Client: The target is a DUF732 domain-containing protein from unclassified Arthrobacter.

Target sequence: MKKLTASLAALTILLATGCSSSPKAEAPPASTAAAASTIPKPDAAQETNLRSELAKINPLFDNEKSVDNSRNQCSSILGESPDDKLITSAKTRFTGGQVTSVSDVEAQQIIDVIKANGFCKA

Starting minibinder: QQQLQQQLQQQFQQQLREYREDNMKNNPKVIRRILKQQGLGGISEEEFEKIVEAQTQEQVEVMYENLKEQYQNKFKKEMKKMKKQGKKGKQ

Predicted starting complex, target first:
């Protein structure tokens, strides 16, 4: 019944929100690493190949963020999203930073690279 | 300036909510297939829902960082354009 301390921390966070709001308050999800193993992750060799193939589409994709985005795109591929939704999601996920836009052709190429990599299987 | 930031924050939050909803719809299908292939298709519905929620939260956290960067960059670009257009407008 004495949860005022937790409630005050939550209120402070809600009232002070101008910043990124949450990742460190989620210290309990340190075991989230186990849950993260449900959606496939590339191993080191797969990651190297993935970044190399993505860089052929756009050199700006050769980074760890693109690997994270590829993993999330893989969940849409494995979920059998319709092709138009796969294109839209790839464009959204891979637009950012210095990449100002992703065309439909580039999005399809990204999807094909992810499908071919071998990490994205279930 | 403040109105632009508020509009972009609203768009950012809306896009993040839609992303979460899309993953909550998609993830049960994907996770059920993966668990079945791993021989874990017999877990309880309660445990299955926890796995779906944990995976969705991880995906939302990754997208949050991507969208935050996209919207910060968009805000900076819009402010730059307004300053340049203001200077050109004087001529």
């Amino acid at each position: 019944m004495k949860k005022l301390t937790a409630s005050l921390a939550a209120l402070t966070i809600l009232l002070a929100t101008g910043c990124s709001s949450s990742p460190k308050a989620e210290a309990p999800p340190a075991s989230t690493a186990a849950a993260a193993s449900t959606i496939p992750k590339p191993d080191a060799a797969q990651e190297t190949n993935l970044r190399s193939e993505l860089a052929k589409i756009n050199p700006l994709f050769d980074n760890e963020k693109s690997v994270d985005n590829s993993r999330n795109q893989c969940s849409s591929i494995l979920g059998e999203s319709p092709d138009d939704k796969l294109i839209t999601s790839a464009k959204t996920r891979f637009t950012g930073g210095q990449v100002t836009s992703v065309s439909d052709v580039e999005a399809q190429q990204i999807i094909d690279v992810i499908k071919a990599n071998g990490f994205c299987k279930a | 300036q403040q109105q632009l930031q508020q509009q972009l924050q609203q768009q950012f939050q809306q896009q993040l909510r839609e992303y979460r909803e899309d993953n909550m719809k998609n993830n049960p299908k994907v996770i059920r297939r993966i668990l079945k292939q791993q021989g874990l298709g017999g877990i309880s519905e309660e445990e299955f829902e926890k796995i779906v929620e944990a995976q969705t939260q991880e995906q939302v956290e990754v997208m949050y960082e991507n969208l935050k960067e996209q919207y910060q960059n968009k805000f900076k670009k819009e402010m730059k354009k307004m300053k340049k257009q203001g200077k050109k407008g004087k001529q």

Consultant: Every structure here, and every gain, loss or lack of change in binding, is a computational estimate rather than a measurement.

Client: The binder's Q57 and K68, in helix 2, have no steady target contact. Do Q57→E and K68→S together improve predicted recognition?

Consultant: No, predicted recognition worsens, so the start remains the best design so far. The variant cannot be placed reliably on the target, leaving the cause unclear.

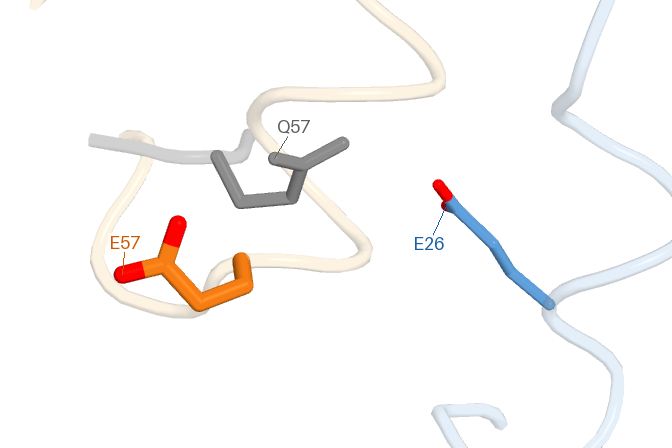
Q57→E overlaid on the earlier pose near target E26, with the old side chain gray, the new one orange and target residues blue. Each close-up shows one of several predicted models, with close polar atoms joined by dashes; the text goes by what most predictions agree on, which may be fewer bonds.

Client: Binder Q37, in helix 1, rests against target A122 and hydrogen-bonds to its backbone. Does Q37→W make a better or worse binder?

Consultant: A worse one, by prediction, with an uncertain pose. Tryptophan may be too bulky to reproduce glutamine's backbone bond.

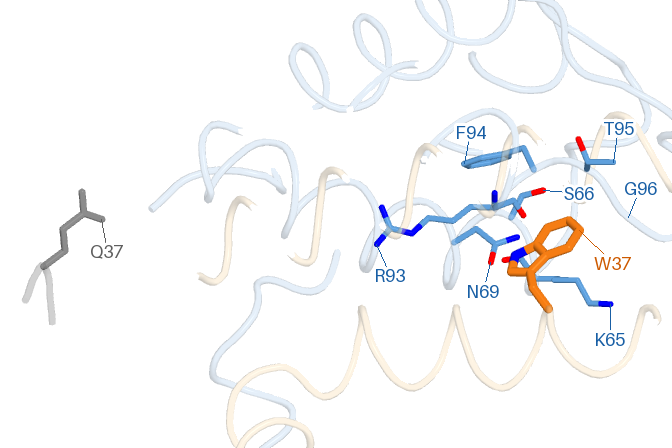
Q37→W overlaid on the earlier pose, with target residues including K65, N69 and R93.

Client: Binder N27, in helix 1, grazes target S75. Is N27→S worth pursuing?

Consultant: No, it is predicted to bind worse. Again no dependable pose emerges, and so faint an original contact explains little.

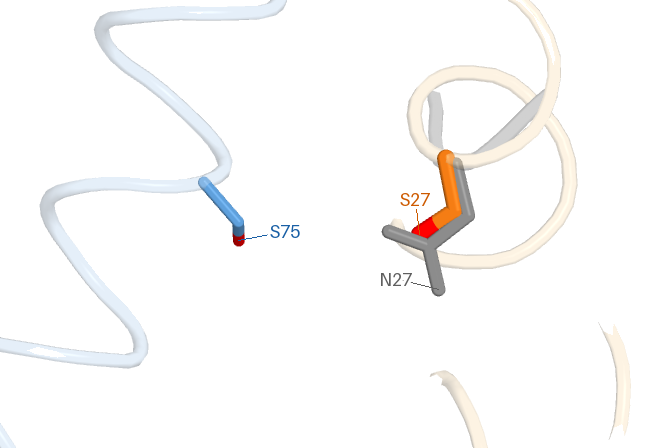
N27→S overlaid on the earlier pose beside target S75.

Client: Binder M63, in helix 2, lies against target R93. How does M63→D stack up against the best design so far?

Consultant: Far ahead in predicted binding, so it carries forward. D63 forms a salt bridge with R93 and a hydrogen bond with target N72. Binder Q15 also bonds to target T92, while binder Y19 settles against S89 and T92. A carboxylate probably suits this polar, positive spot better than methionine.

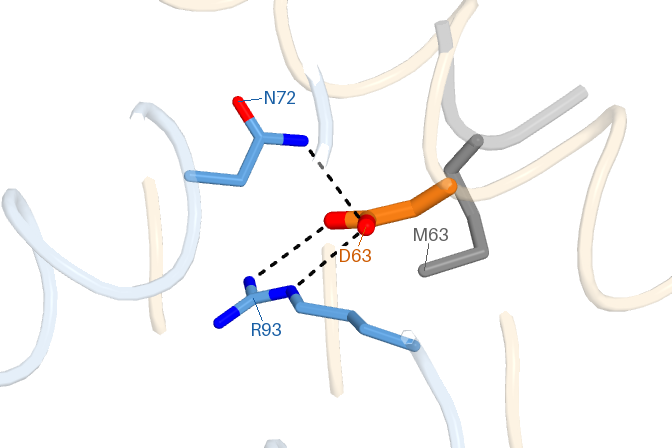
M63→D with target N72 and R93.

Client: Binder Q38, in helix 1, brushes target A36; Q70, in helix 2, contacts target T92 and T95 and hydrogen-bonds to their backbones. Do Q38→F and Q70→R improve recognition?

Consultant: No, predicted recognition worsens sharply. F38 sits against A36 and R70 still meets both threonines, but the backbone bonds disappear, as does binder Q15's bond to T92. Those losses may be responsible, though neither substitution is isolated.

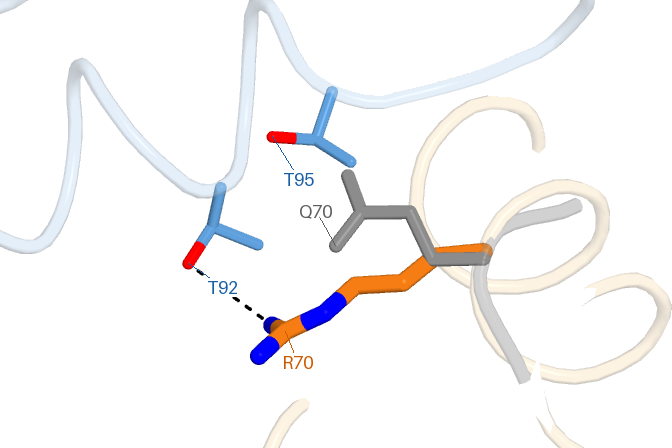
Q70→R with target T92 and T95, the old binder overlaid on the new pose.

Client: Binder Q59, in helix 2, contacts target I39 and N72 and hydrogen-bonds to N72 and S75. Is the binder better or worse with Q59→M?

Consultant: Worse, as modelled. M59 touches all three and keeps its backbone bond to N72, but the side-chain hydrogen bonds vanish. This site seems to need polar groups as well as shape.

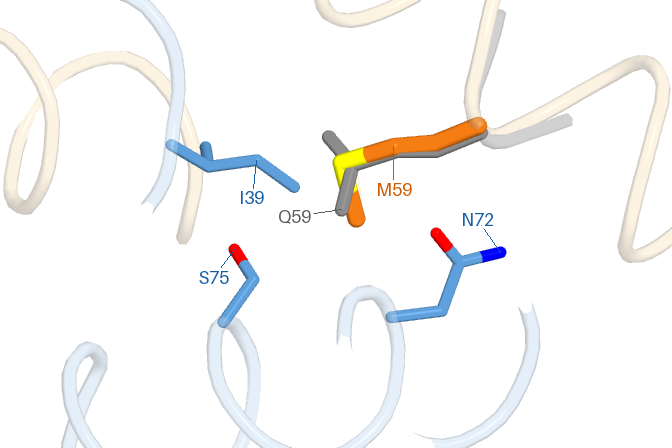
Q59→M with target I39, N72 and S75, the old binder overlaid on the new pose.

Client: In helix 1, binder N23 skims target R93, while N26 touches target G79 and hydrogen-bonds to S81. Is N23→K with N26→Q worth pursuing?

Consultant: No, it is expected to bind much worse. Q26 keeps those contacts, but K23 puts a positive charge near R93, and binder Y19 loses target S89. Repulsion is plausible, though the pair cannot separate the effects.

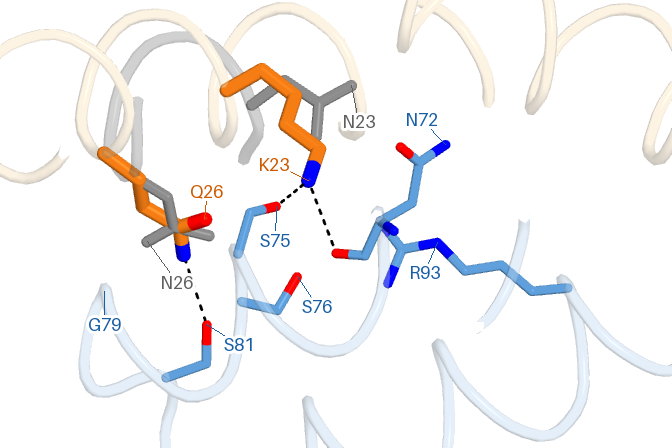
N23→K and N26→Q with target residues including G79, S81 and R93.

Client: Binder E58, in helix 2, now only grazes target R71. How does E58→Y compare?

Consultant: It falls behind in predicted binding. Y58 is just as peripheral; binder V62 gains contact with target N72, but binder Q15 loses its T92 bond. Removing a negative charge near arginine may cost some attraction.

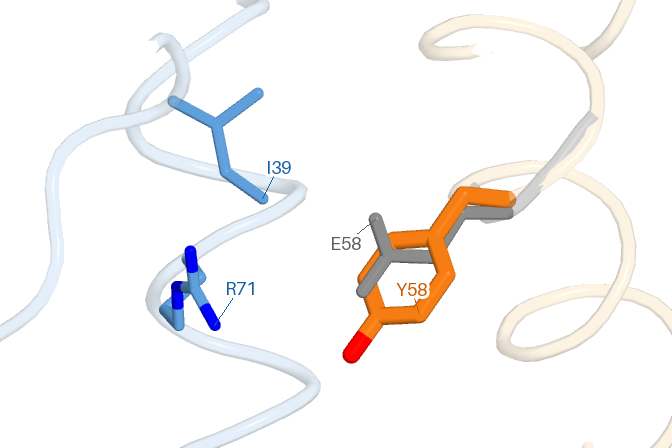
E58→Y with target I39 and R71, the old binder overlaid on the new pose.

Client: Binder K29, in helix 1, lightly touches target G79. Does K29→Q improve recognition?

Consultant: No, computed recognition worsens. Q29 nestles against G79 and bonds to its backbone, and binder N66 bonds to target R93's backbone, while binder Q15's T92 bond goes. The contacts offer no clear explanation; added hydrogen bonds need not mean improvement.

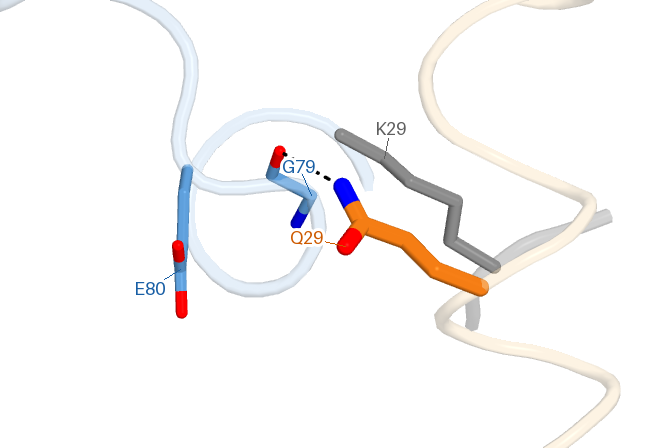
K29→Q with target G79 and E80.

Client: In helix 1, binder Y19 contacts target S89, T92 and R93, hydrogen-bonding to T92, and D22 forms a salt bridge with target K85. Do Y19→M and D22→E make a better or worse binder?

Consultant: A better one, by prediction, and both carry forward. M19 retains contact with T92 and R93, while E22 only brushes target S81 and K85. Binder N23 now hydrogen-bonds to R93, and binder N66 leans on it and bonds to its backbone. A slimmer residue 19 may let neighbours close around R93, but credit belongs to the pair.

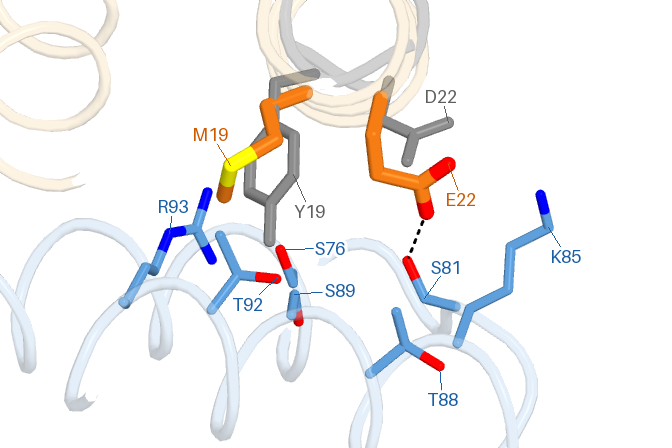
Y19→M and D22→E with target residues including K85, T92 and R93.

Client: Binder E69, in helix 2, forms a salt bridge with target K65 and bonds to G97's backbone. Is E69→W worth pursuing?

Consultant: Not for binding, which is predicted to be about unchanged, so E69 stays. W69 lies on target G96 and G97, and binder L35 and Q38 gain contact with target S37 and A36. That packing may offset losing E69's polar interactions and binder N73's bond to G97.

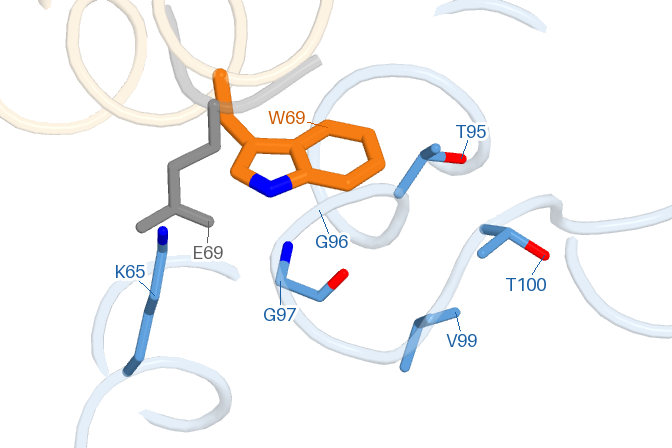
E69→W with target residues including K65, G96 and G97.

Client: Binder N27 grazes target S75, and E47, in helix 2, grazes target A33. How do N27→Q and E47→F stack up?

Consultant: Far behind in predicted binding. Q27 hydrogen-bonds to S75 and F47 skims target P29, but the binder shifts position. That rearrangement may matter more than the new bond; which substitution causes it is unresolved.

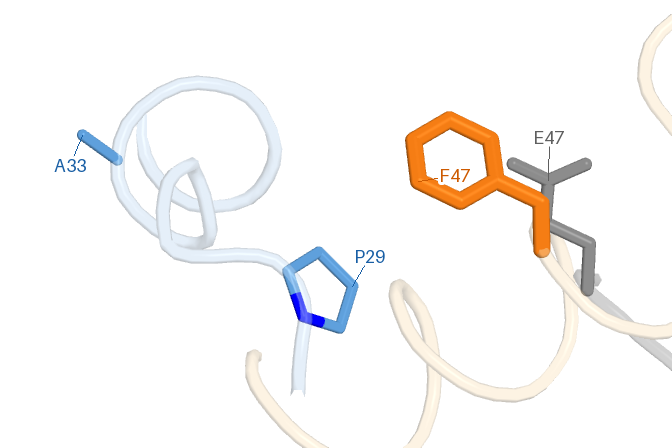
E47→F with target P29 and A33.

Client: Binder R33, in helix 1, touches target A122 and bonds to L78's backbone. Does R33→N improve recognition?

Consultant: No; predicted recognition is essentially unaffected, and R33 stays. N33 keeps the A122 contact without the L78 bond, suggesting that bond is dispensable.

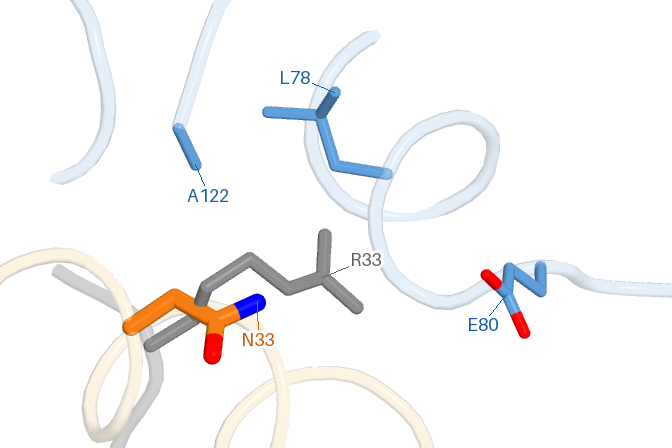
R33→N with target L78, E80 and A122.

Client: Binder Q15, in helix 1, now lacks a steady target contact. Is the binder better or worse with Q15→H?

Consultant: Better, as modelled, and H15 carries forward. It only brushes target T92, but elsewhere binder Q38, I43 and E47 settle against target A36, A33 and A30, respectively. The benefit may come indirectly, from how the whole binder sits.

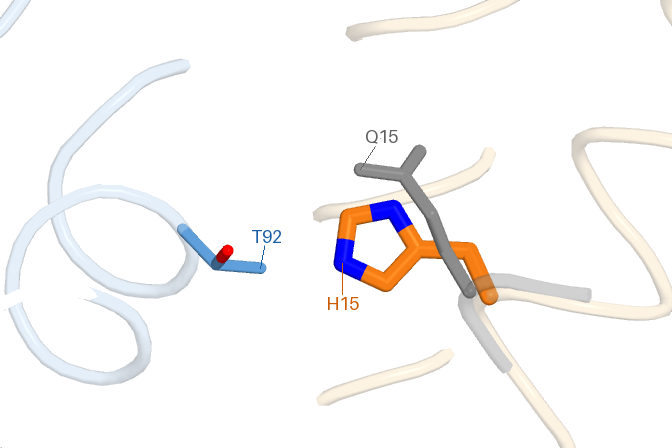
Q15→H with target T92, the old binder overlaid on the new pose.

Client: Binder N26 contacts target S76 and G79 and hydrogen-bonds to S81. Is N26→Q alone worth pursuing?

Consultant: No, it is predicted to bind worse. Q26 bonds to both serines but leaves G79, and binder I43 and E47 lose their alanine contacts. The longer amide may nudge the binder aside, and may also have contributed to the earlier decline with N23→K.

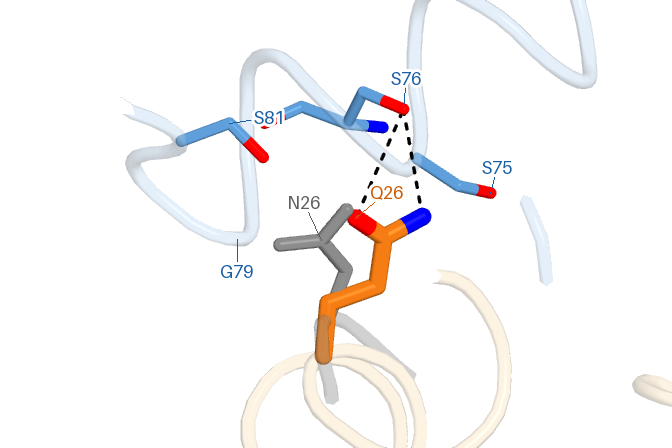
N26→Q with target S75, S76, G79 and S81.

Client: Binder A54 and G89, in helix 2, make no lasting target contact. How do A54→E and G89→P compare?

Consultant: Roughly level in predicted binding, and neither is kept. Both remain off the interface, which probably explains the tolerance, even for helix-breaking proline.

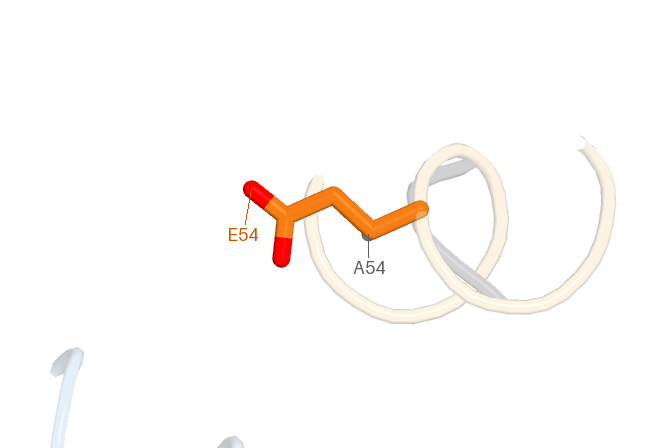
A54→E, with no target residue close enough to draw.

Client: Binder H15 brushes target T92. Does H15→T improve recognition?

Consultant: No, predicted recognition worsens. T15 also brushes T92, but binder I43 loses target A33 and binder N66 no longer rests against R93. Histidine's ring may support the overall fit better than threonine or glutamine, though local contacts don't show how.

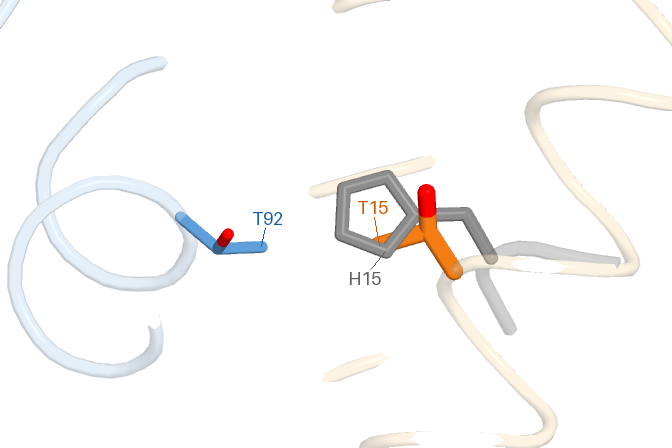
H15→T with target T92.

Client: Binder E47 now rests on target A30. Does E47→W make a better or worse binder?

Consultant: Neither; predicted binding stays comparable, and E47 remains. W47 finds no steady contact, and binder I43 loses target A33 while H15 settles onto T92. The A30 contact seems optional, and an aromatic here is not necessarily harmful.

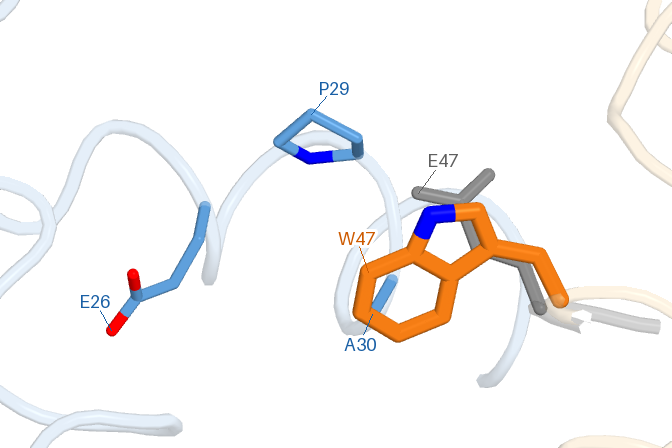
E47→W with target E26, P29 and A30.

Client: Which design is best overall?

Consultant: The one combining Q15→H, Y19→M, D22→E and M63→D. Its predicted binding is far better than the start's, with a confidently modelled interface.

Final sequence: QQQLQQQLQQQFQQHLREMREENMKNNPKVIRRILKQQGLGGISEEEFEKIVEAQTQEQVEVDYENLKEQYQNKFKKEMKKMKKQGKKGKQ

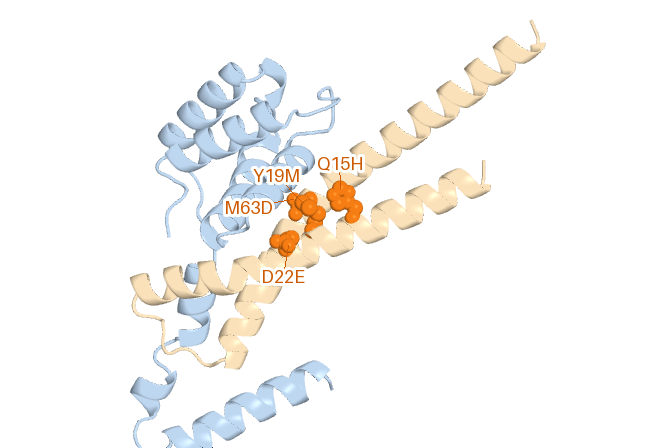
The final complex, target pale blue and binder pale orange, with side chains that differ from the start as orange spheres.

Client: What does this target want from a binder?

Consultant: The predictions favor building around target R93: aspartate at binder 63, bridging R93 and N72, supported by asparagines at 23 and 66. Methionine at 19 comes paired with glutamate at 22, which reaches target K85 in the final model, and histidine is preferred at 15.

They also favor amides of the original length: binder Q59 for target N72 and S75, N26 for S81, and probably Q70 for the T92 and T95 backbones and Q37 for A122. Hydrophobic binder V30, L40, I43 and I51 cover target I39, L78 and the area around A33, although no substitution probes them.

Binder positions 33, 47 and 69 tolerate the single substitutions tried, without predicted gain. The predictions argue against shortening N27, replacing K29 with glutamine or E58 with tyrosine, trading the bonding amides for hydrophobic or longer side chains, and probably placing positive charge beside target R93.